The target was a PqqD family protein from Gammaproteobacteria.

Target sequence: MDKTQYFYRTAIFTRKDNQVSLVDIEKPDDTTPMEDWMAIVVSLADGRHTVNELIAYMGSQYRSAPQELEDTLHSVLERLQEGKIVQLSEQAVELPYYLAEPIESLDIEKAKKLIKEDGYIHH

Starting minibinder sequence: MDVFERLERARRVLDYDPEEFKRMMREIIEDAREELGEEYERHMRDLDRADEYMALSLVYQFLLFELRRLRSQ

This is the structural model for those sequences.
Amino acid sequence: MDKTQYFYRTAIFTRKDNQVSLVDIEKPDDTTPMEDWMAIVVSLADGRHTVNELIAYMGSQYRSAPQELEDTLHSVLERLQEGKIVQLSEQAVELPYYLAEPIESLDIEKAKKLIKEDGYIHH
Amino acid sequence: MDVFERLERARRVLDYDPEEFKRMMREIIEDAREELGEEYERHMRDLDRADEYMALSLVYQFLLFELRRLRSQ
Repeated sequence: MDKTQYFYRTAIFTRKDNQVSLVDIEKPDDTTPMEDWMAIVVSLADGRHTVNELIAYMGSQYRSAPQELEDTLHSVLERLQEGKIVQLSEQAVELPYYLAEPIESLDIEKAKKLIKEDGYIHH
Repeated sequence: MDVFERLERARRVLDYDPEEFKRMMREIIEDAREELGEEYERHMRDLDRADEYMALSLVYQFLLFELRRLRSQ
């Protein structure tokens, strides 16, 4: 994995009561919760951070062995790509409106309109 | 019992009994074998290799993600 690549969200999320979860805007009560460490990865996935920056940040937050941490984060990013929760890019990415902030911060009607226009699909 | 309730119960056990957590997760993965299809072996392998908290948490998280995806479509 090229650690100079940026990583960015491709799934809608909620941040409610300090809990980060994946959510379908059409079914807001049906959420998929995240472990705390995963919530950090998804929160940092704003298209303005590189994989190197993620590794450095997580290394400062957790007392895992440094070599295992990097391998773990590579595996996490691969699986998030398979799940269409995160993608990688050679360049910084500007997120669409409905991915830039948690669902609670959005104008729901505006978000639904843009989702339809872009052809976004919840996975 | 609903699979997501079973996952939630297993997750609570992880905090104090990782070996019982692994046993509960194995039963969940085995019971979901047909639904998981090609991913069954991957989940089971990752569970078997997981010895530390973060690795166990990963197995839990990705199984939850996959079952949510499969059952929504």

All structures and binding effects described here were predicted by computation, and none was measured.

## Round 1: R42Y

R42Y replaced an arginine in helix 3 of the starting binder, which served as the first template and had no reliable pose on the target. Our calculations indicated that the mutation disfavored complex formation. The variant could not be placed reliably either, so no contacts explained the result.

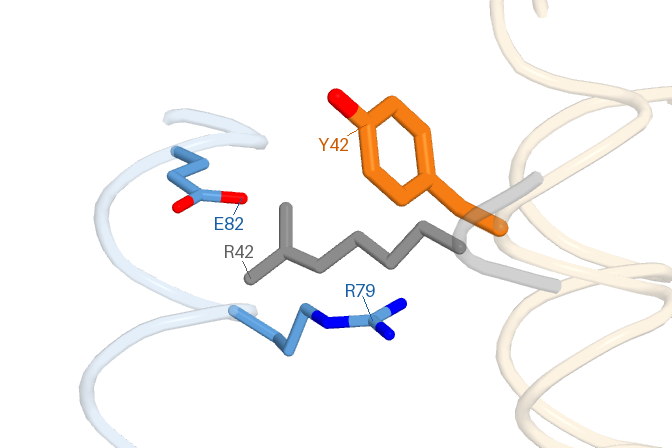
R42Y beside target R79 and E82, with the old side chain in gray, the new one in orange and target residues in blue. Dashes in these pictures mark polar contacts in a single prediction; only those that persist from model to model count as bonds in the text.

## Round 2: L64N

L64N exchanged a helix 4 leucine, whose partners were likewise unknown, for a polar amide. With it, the binder was predicted to hold the target less firmly. The binding mode remained uncertain, leaving the cause open, and L64 was kept.

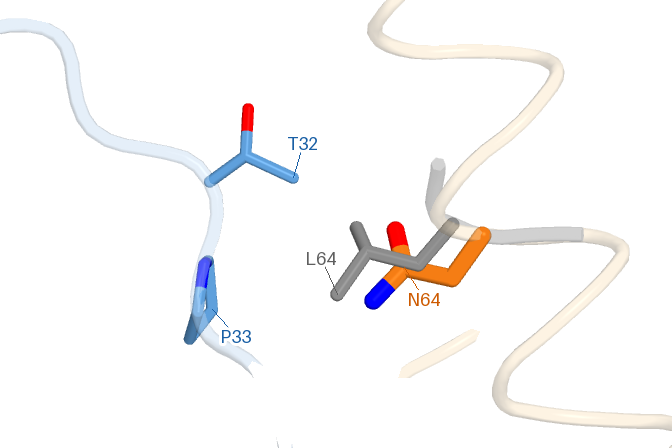
L64N beside target T32 and P33.

## Round 3: L58M

L58M swapped another helix 4 leucine without assignable contacts for methionine. The effect on predicted binding was a large improvement, and the variant became the template. A defined pose appeared, with M58 against the target's helical residues W37, S75 and V76. The flexible, unbranched side chain probably fitted this largely nonpolar patch better than branched leucine.

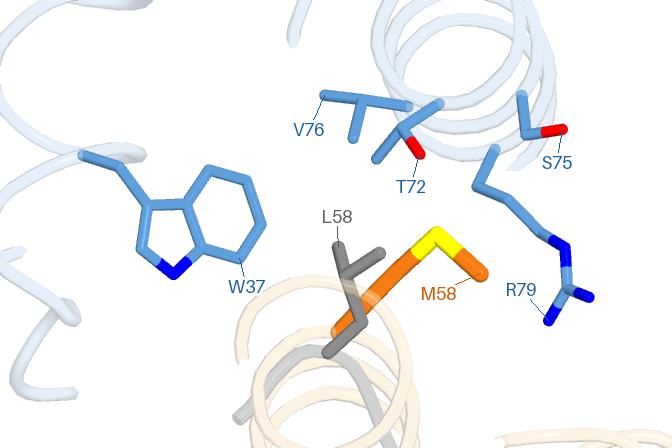
L58M among target W37, T72, S75, V76 and R79.

## Round 4: F62V

F62V shrank a helix 4 residue that rested on target M38, R79 and L80. In the calculations, it made complex formation less favorable and was dropped. V62 retained only R79, which suggested that valine was too short to span the surface the ring had covered.

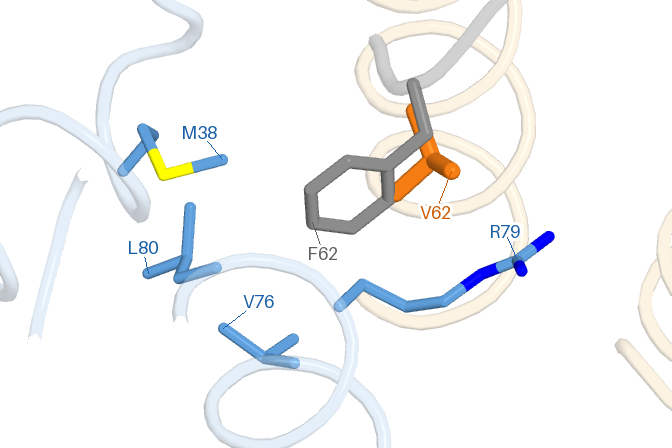
F62V with target M38, V76, R79 and L80.

## Round 5: E52K and Q61I

E52K reversed a loop charge near target E68. Q61I removed a helix 4 glutamine that hydrogen-bonded to the backbone of target P33 and E35 and lay against M34, E35 and M38. With both, the modelled binder held the target far less firmly, and the template stood. No dependable pose remained. Since lysine should have suited the nearby acid, isoleucine's inability to form side-chain hydrogen bonds seemed the likelier cause, though neither mutation was tested alone.

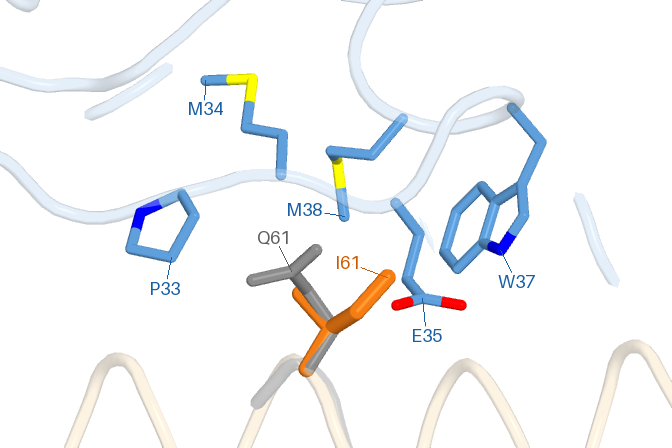
Q61I, laid onto the template's pose, with target P33, M34, E35, W37 and M38.

## Round 6: Y60T

Y60T removed a helix 4 ring that leaned on E35 in a target loop. Relative to the template, it sharply reduced predicted binding and was discarded. T60 found no lasting partner, and binder S57 lost its hydrogen bond to E35. The tyrosine may have held the glutamate in position for that bond.

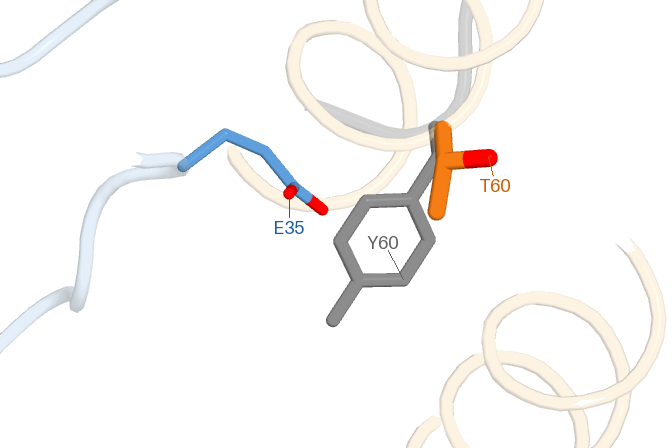
Y60T beside target E35.

## Round 7: F62K

F62K put lysine in place of the ring covering target M38, R79 and L80. Our calculations showed complex formation to be strongly disfavored, so F62 stayed. The variant had no trustworthy pose, plausibly because it brought a positive charge to nonpolar side chains and the similarly charged R79.

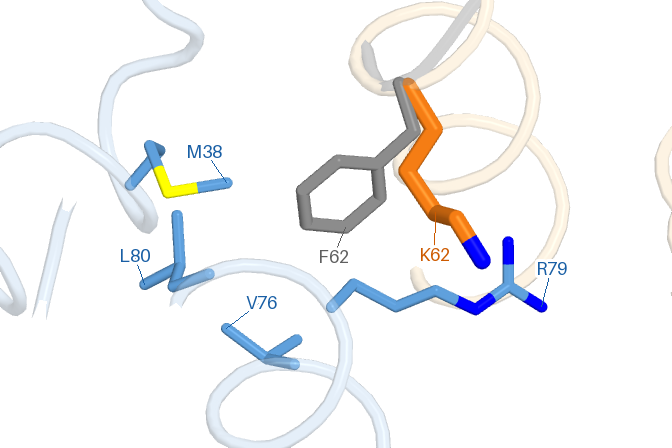
F62K, laid onto the template's pose, with target M38, V76, R79 and L80.

## Round 8: F62L and L64Y

F62L replaced the same ring with leucine, while L64Y enlarged a residue that only grazed target T32 and P33. The binder's predicted hold became much weaker, and neither mutation was kept. Y64 settled against T32, but L62 reached only R79, and binder Q61 lost contact with target M34. The pattern at position 62 recalled valine and hinted that hydrophobicity alone was insufficient, although L64Y may have shared the blame.

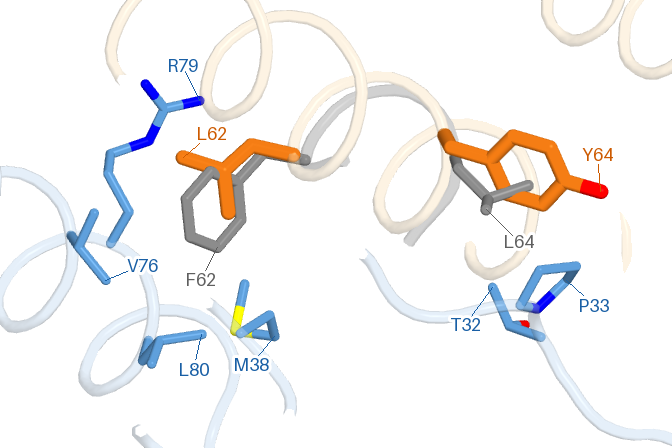
F62L and L64Y with target T32, P33, M38, V76, R79 and L80.

## Round 9: D51E

D51E lengthened an acidic loop residue that had no persistent contact with the target. It improved computed binding and entered the template. E51 lay near target E68, an ordinarily repulsive pairing, while binder E52 gained a contact with target S64. A small adjustment of the loop might have helped, but the contacts offered no clear explanation.

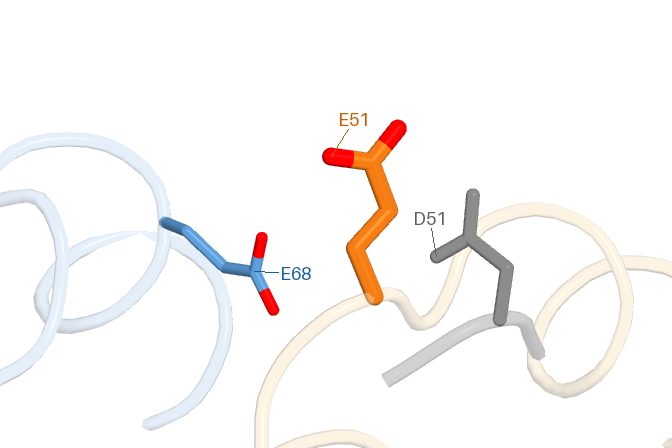
D51E beside target E68.

## Round 10: S57D

S57D altered a helix 4 serine that hydrogen-bonded to target E35 and W37 and nestled against the latter. By our calculations, it heavily disfavored complex formation, and the serine was retained. The pose became uncertain. Aspartate presumably could not donate a hydrogen bond as the hydroxyl had, and would have repelled E35.

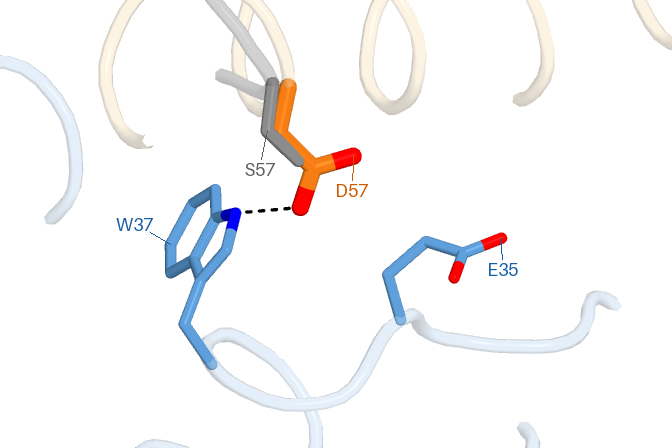
S57D beside target E35 and W37.

## Round 11: A55L and M58Q

In helix 4, A55L enlarged a residue that brushed target E68 and T72, and M58Q replaced the methionine lying on target W37, T72, S75 and V76. With the pair, the binder was expected to grip the target far less firmly, so the template was unchanged. The variant could not be positioned with confidence. A polar amide probably suited the methionine's patch poorly, but crowding by L55 could not be excluded.

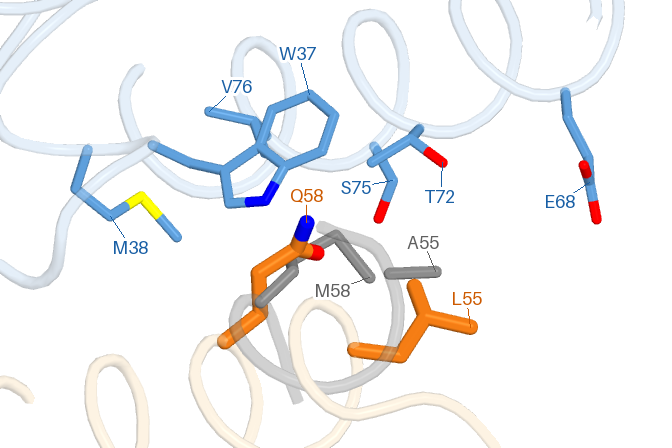
A55L and M58Q with target W37, M38, E68, T72, S75 and V76.

## Round 12: F65I and R68L

Farther along helix 4, F65I removed a ring touching target L22 and T32. R68L removed an arginine that formed a salt bridge with target D30, hydrogen-bonded to the T31 backbone and lay against T32. Together they improved predicted binding and were carried forward.

I65 now met target M38, and L68 kept the T32 contact. Binder L64 closed onto target P33, while binder R69 gained a hydrogen bond to the backbone of target G83 and a contact with H123. In the binder's loop, E51 moved away from target E68, and E52 let go of target S64. The helix had apparently reseated well enough to offset the lost polar bonds, though neither mutation could be credited alone.

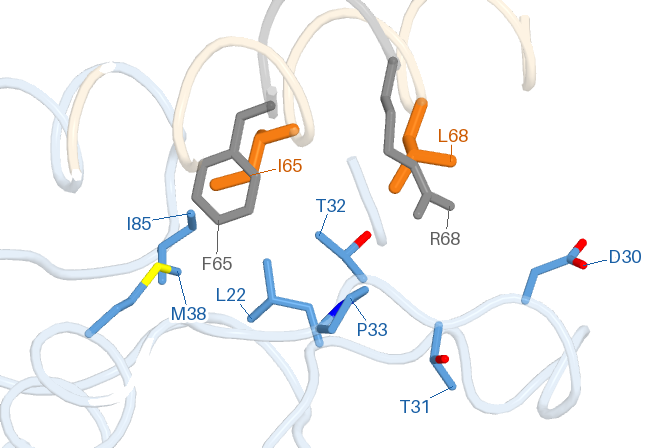
F65I and R68L with target L22, D30, T31, T32, P33, M38 and I85.

## Round 13: E8R and M58E

E8R reversed a helix 1 charge with no regular target partner, and M58E put an acid where methionine met target W37, S75 and V76. The calculations indicated far less favorable complex formation, and both were rejected. The binder shifted, with E58 only skimming target W37 and T72 and R8 still unengaged. The cost of burying a carboxylate was the likeliest reason, though it was not isolated.

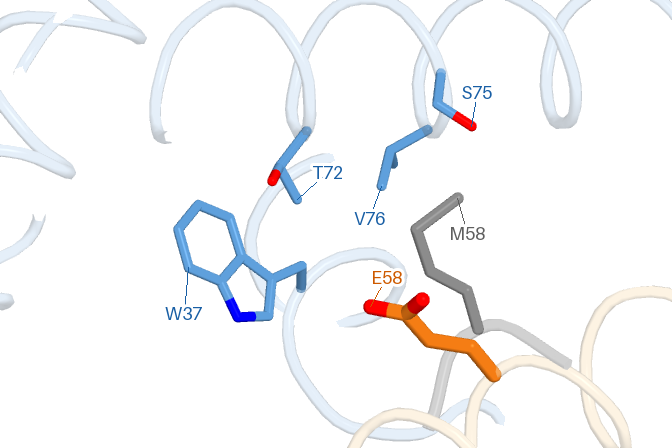
M58E with target W37, T72, S75 and V76.

## Round 14: D46Q and Q61P

D46Q neutralized a helix 3 residue salt-bridged to target R79. Q61P replaced the glutamine that bonded to the backbone of target P33 and E35 and touched M34, E35, W37 and M38. With these mutations, the binder held the target much more loosely in the model, and they were set aside. No credible pose emerged. Proline lacks glutamine's side-chain amide and may also have distorted helix 4, while losing the salt bridge could have added to the cost.

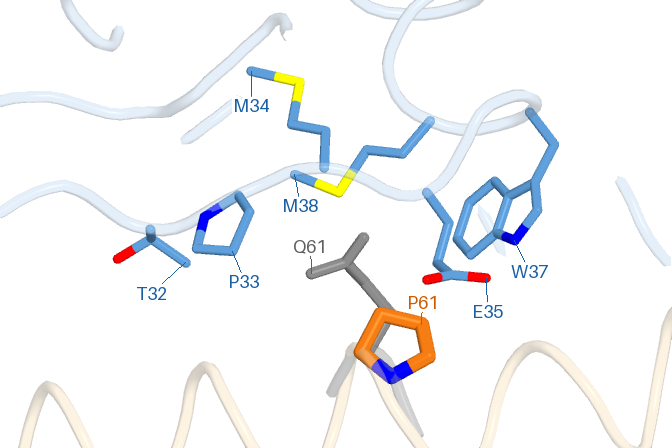
Q61P, laid onto the template's pose, with target T32, P33, M34, E35, W37 and M38.

## Round 15: Y53F and A55Q

Early in helix 4, Y53F took the hydroxyl from a ring that lightly touched target E35, and A55Q extended an alanine that by then had no stable contact. The variant improved on the template in predicted binding and replaced it. F53 had no consistent partner, and Q55 only just reached target T72. These sparse contacts explained neither the gain nor which mutation supplied it.

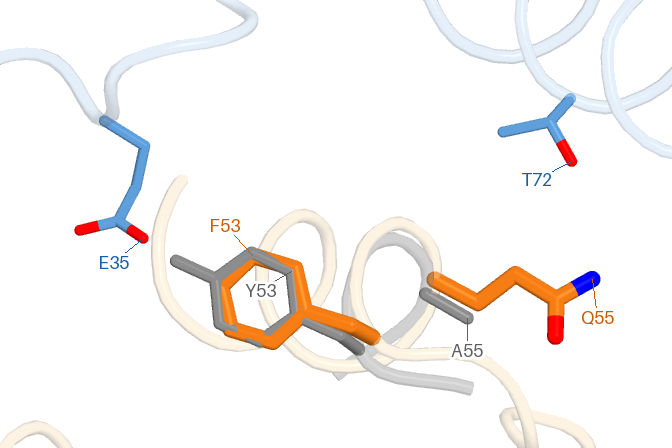
Y53F and A55Q with target E35 and T72.

## Round 16: R42V and R69Q

R42V removed a helix 3 arginine that formed a salt bridge with target E82 and lay against R79 despite their like charges. R69Q shortened the helix 4 residue that bonded to the backbone of target G83 and rested on G83 and H123. Our calculations indicated that the pair disfavored complex formation, and both arginines stayed. V42 made only glancing contact with R79, as did Q69 with H123. The shorter side chains probably lacked the reach and charge for the earlier bonds, but their separate effects were unresolved.

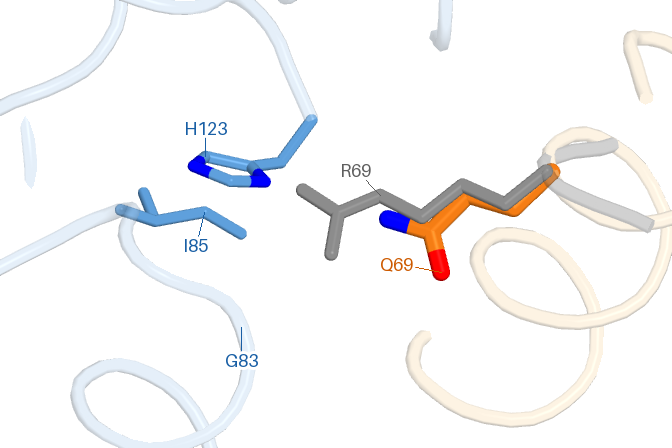
R69Q with target G83, I85 and H123.

## The resulting design

The best design came from round 15. It carried D51E, Y53F, A55Q, L58M, F65I and R68L and was predicted to bind far better than the start.

Final sequence: MDVFERLERARRVLDYDPEEFKRMMREIIEDAREELGEEYERHMRDLDRAEEFMQLSMVYQFLLIELLRLRSQ

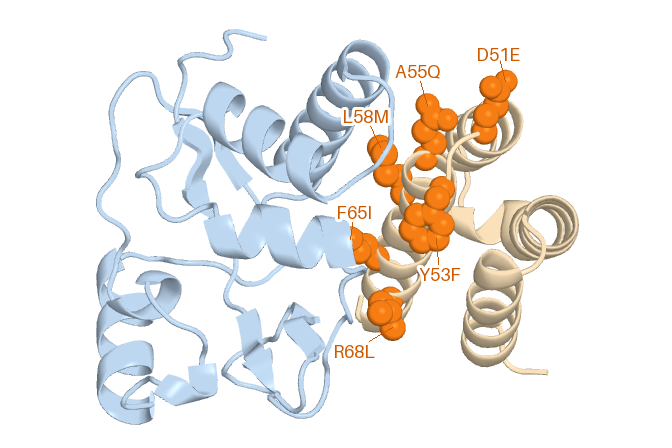
The final complex, with the target in pale blue, the binder in pale orange and side chains that differ from the start as orange spheres.

The predictions favored an interface carried by binder helix 4, with a flexible, nonpolar methionine at 58 against target W37, S75 and V76, and an aromatic ring at 62 against W37, R79 and L80. Around target E35, they favored a small hydroxyl at binder position 57, tyrosine at 60 and a glutamine at 61 able to hydrogen-bond to the loop's backbone. Aliphatic residues at 65 and 68 were preferred as a pair. At the edges, the favored design paired binder R42 with target E82, D46 with target R79, and R69 with target G83, although these bonds were probed only in double mutants. Binder M54, on target W37, M58 and T72, and binder R11, salt-bridged to target E35, were never varied.

The calculations argued against a smaller or charged residue at binder position 62, an acid at 57 and loss of the ring at 60. Less directly, through paired mutations, they also argued against an amide or acid at 58 and against giving up the hydrogen bonds at 61.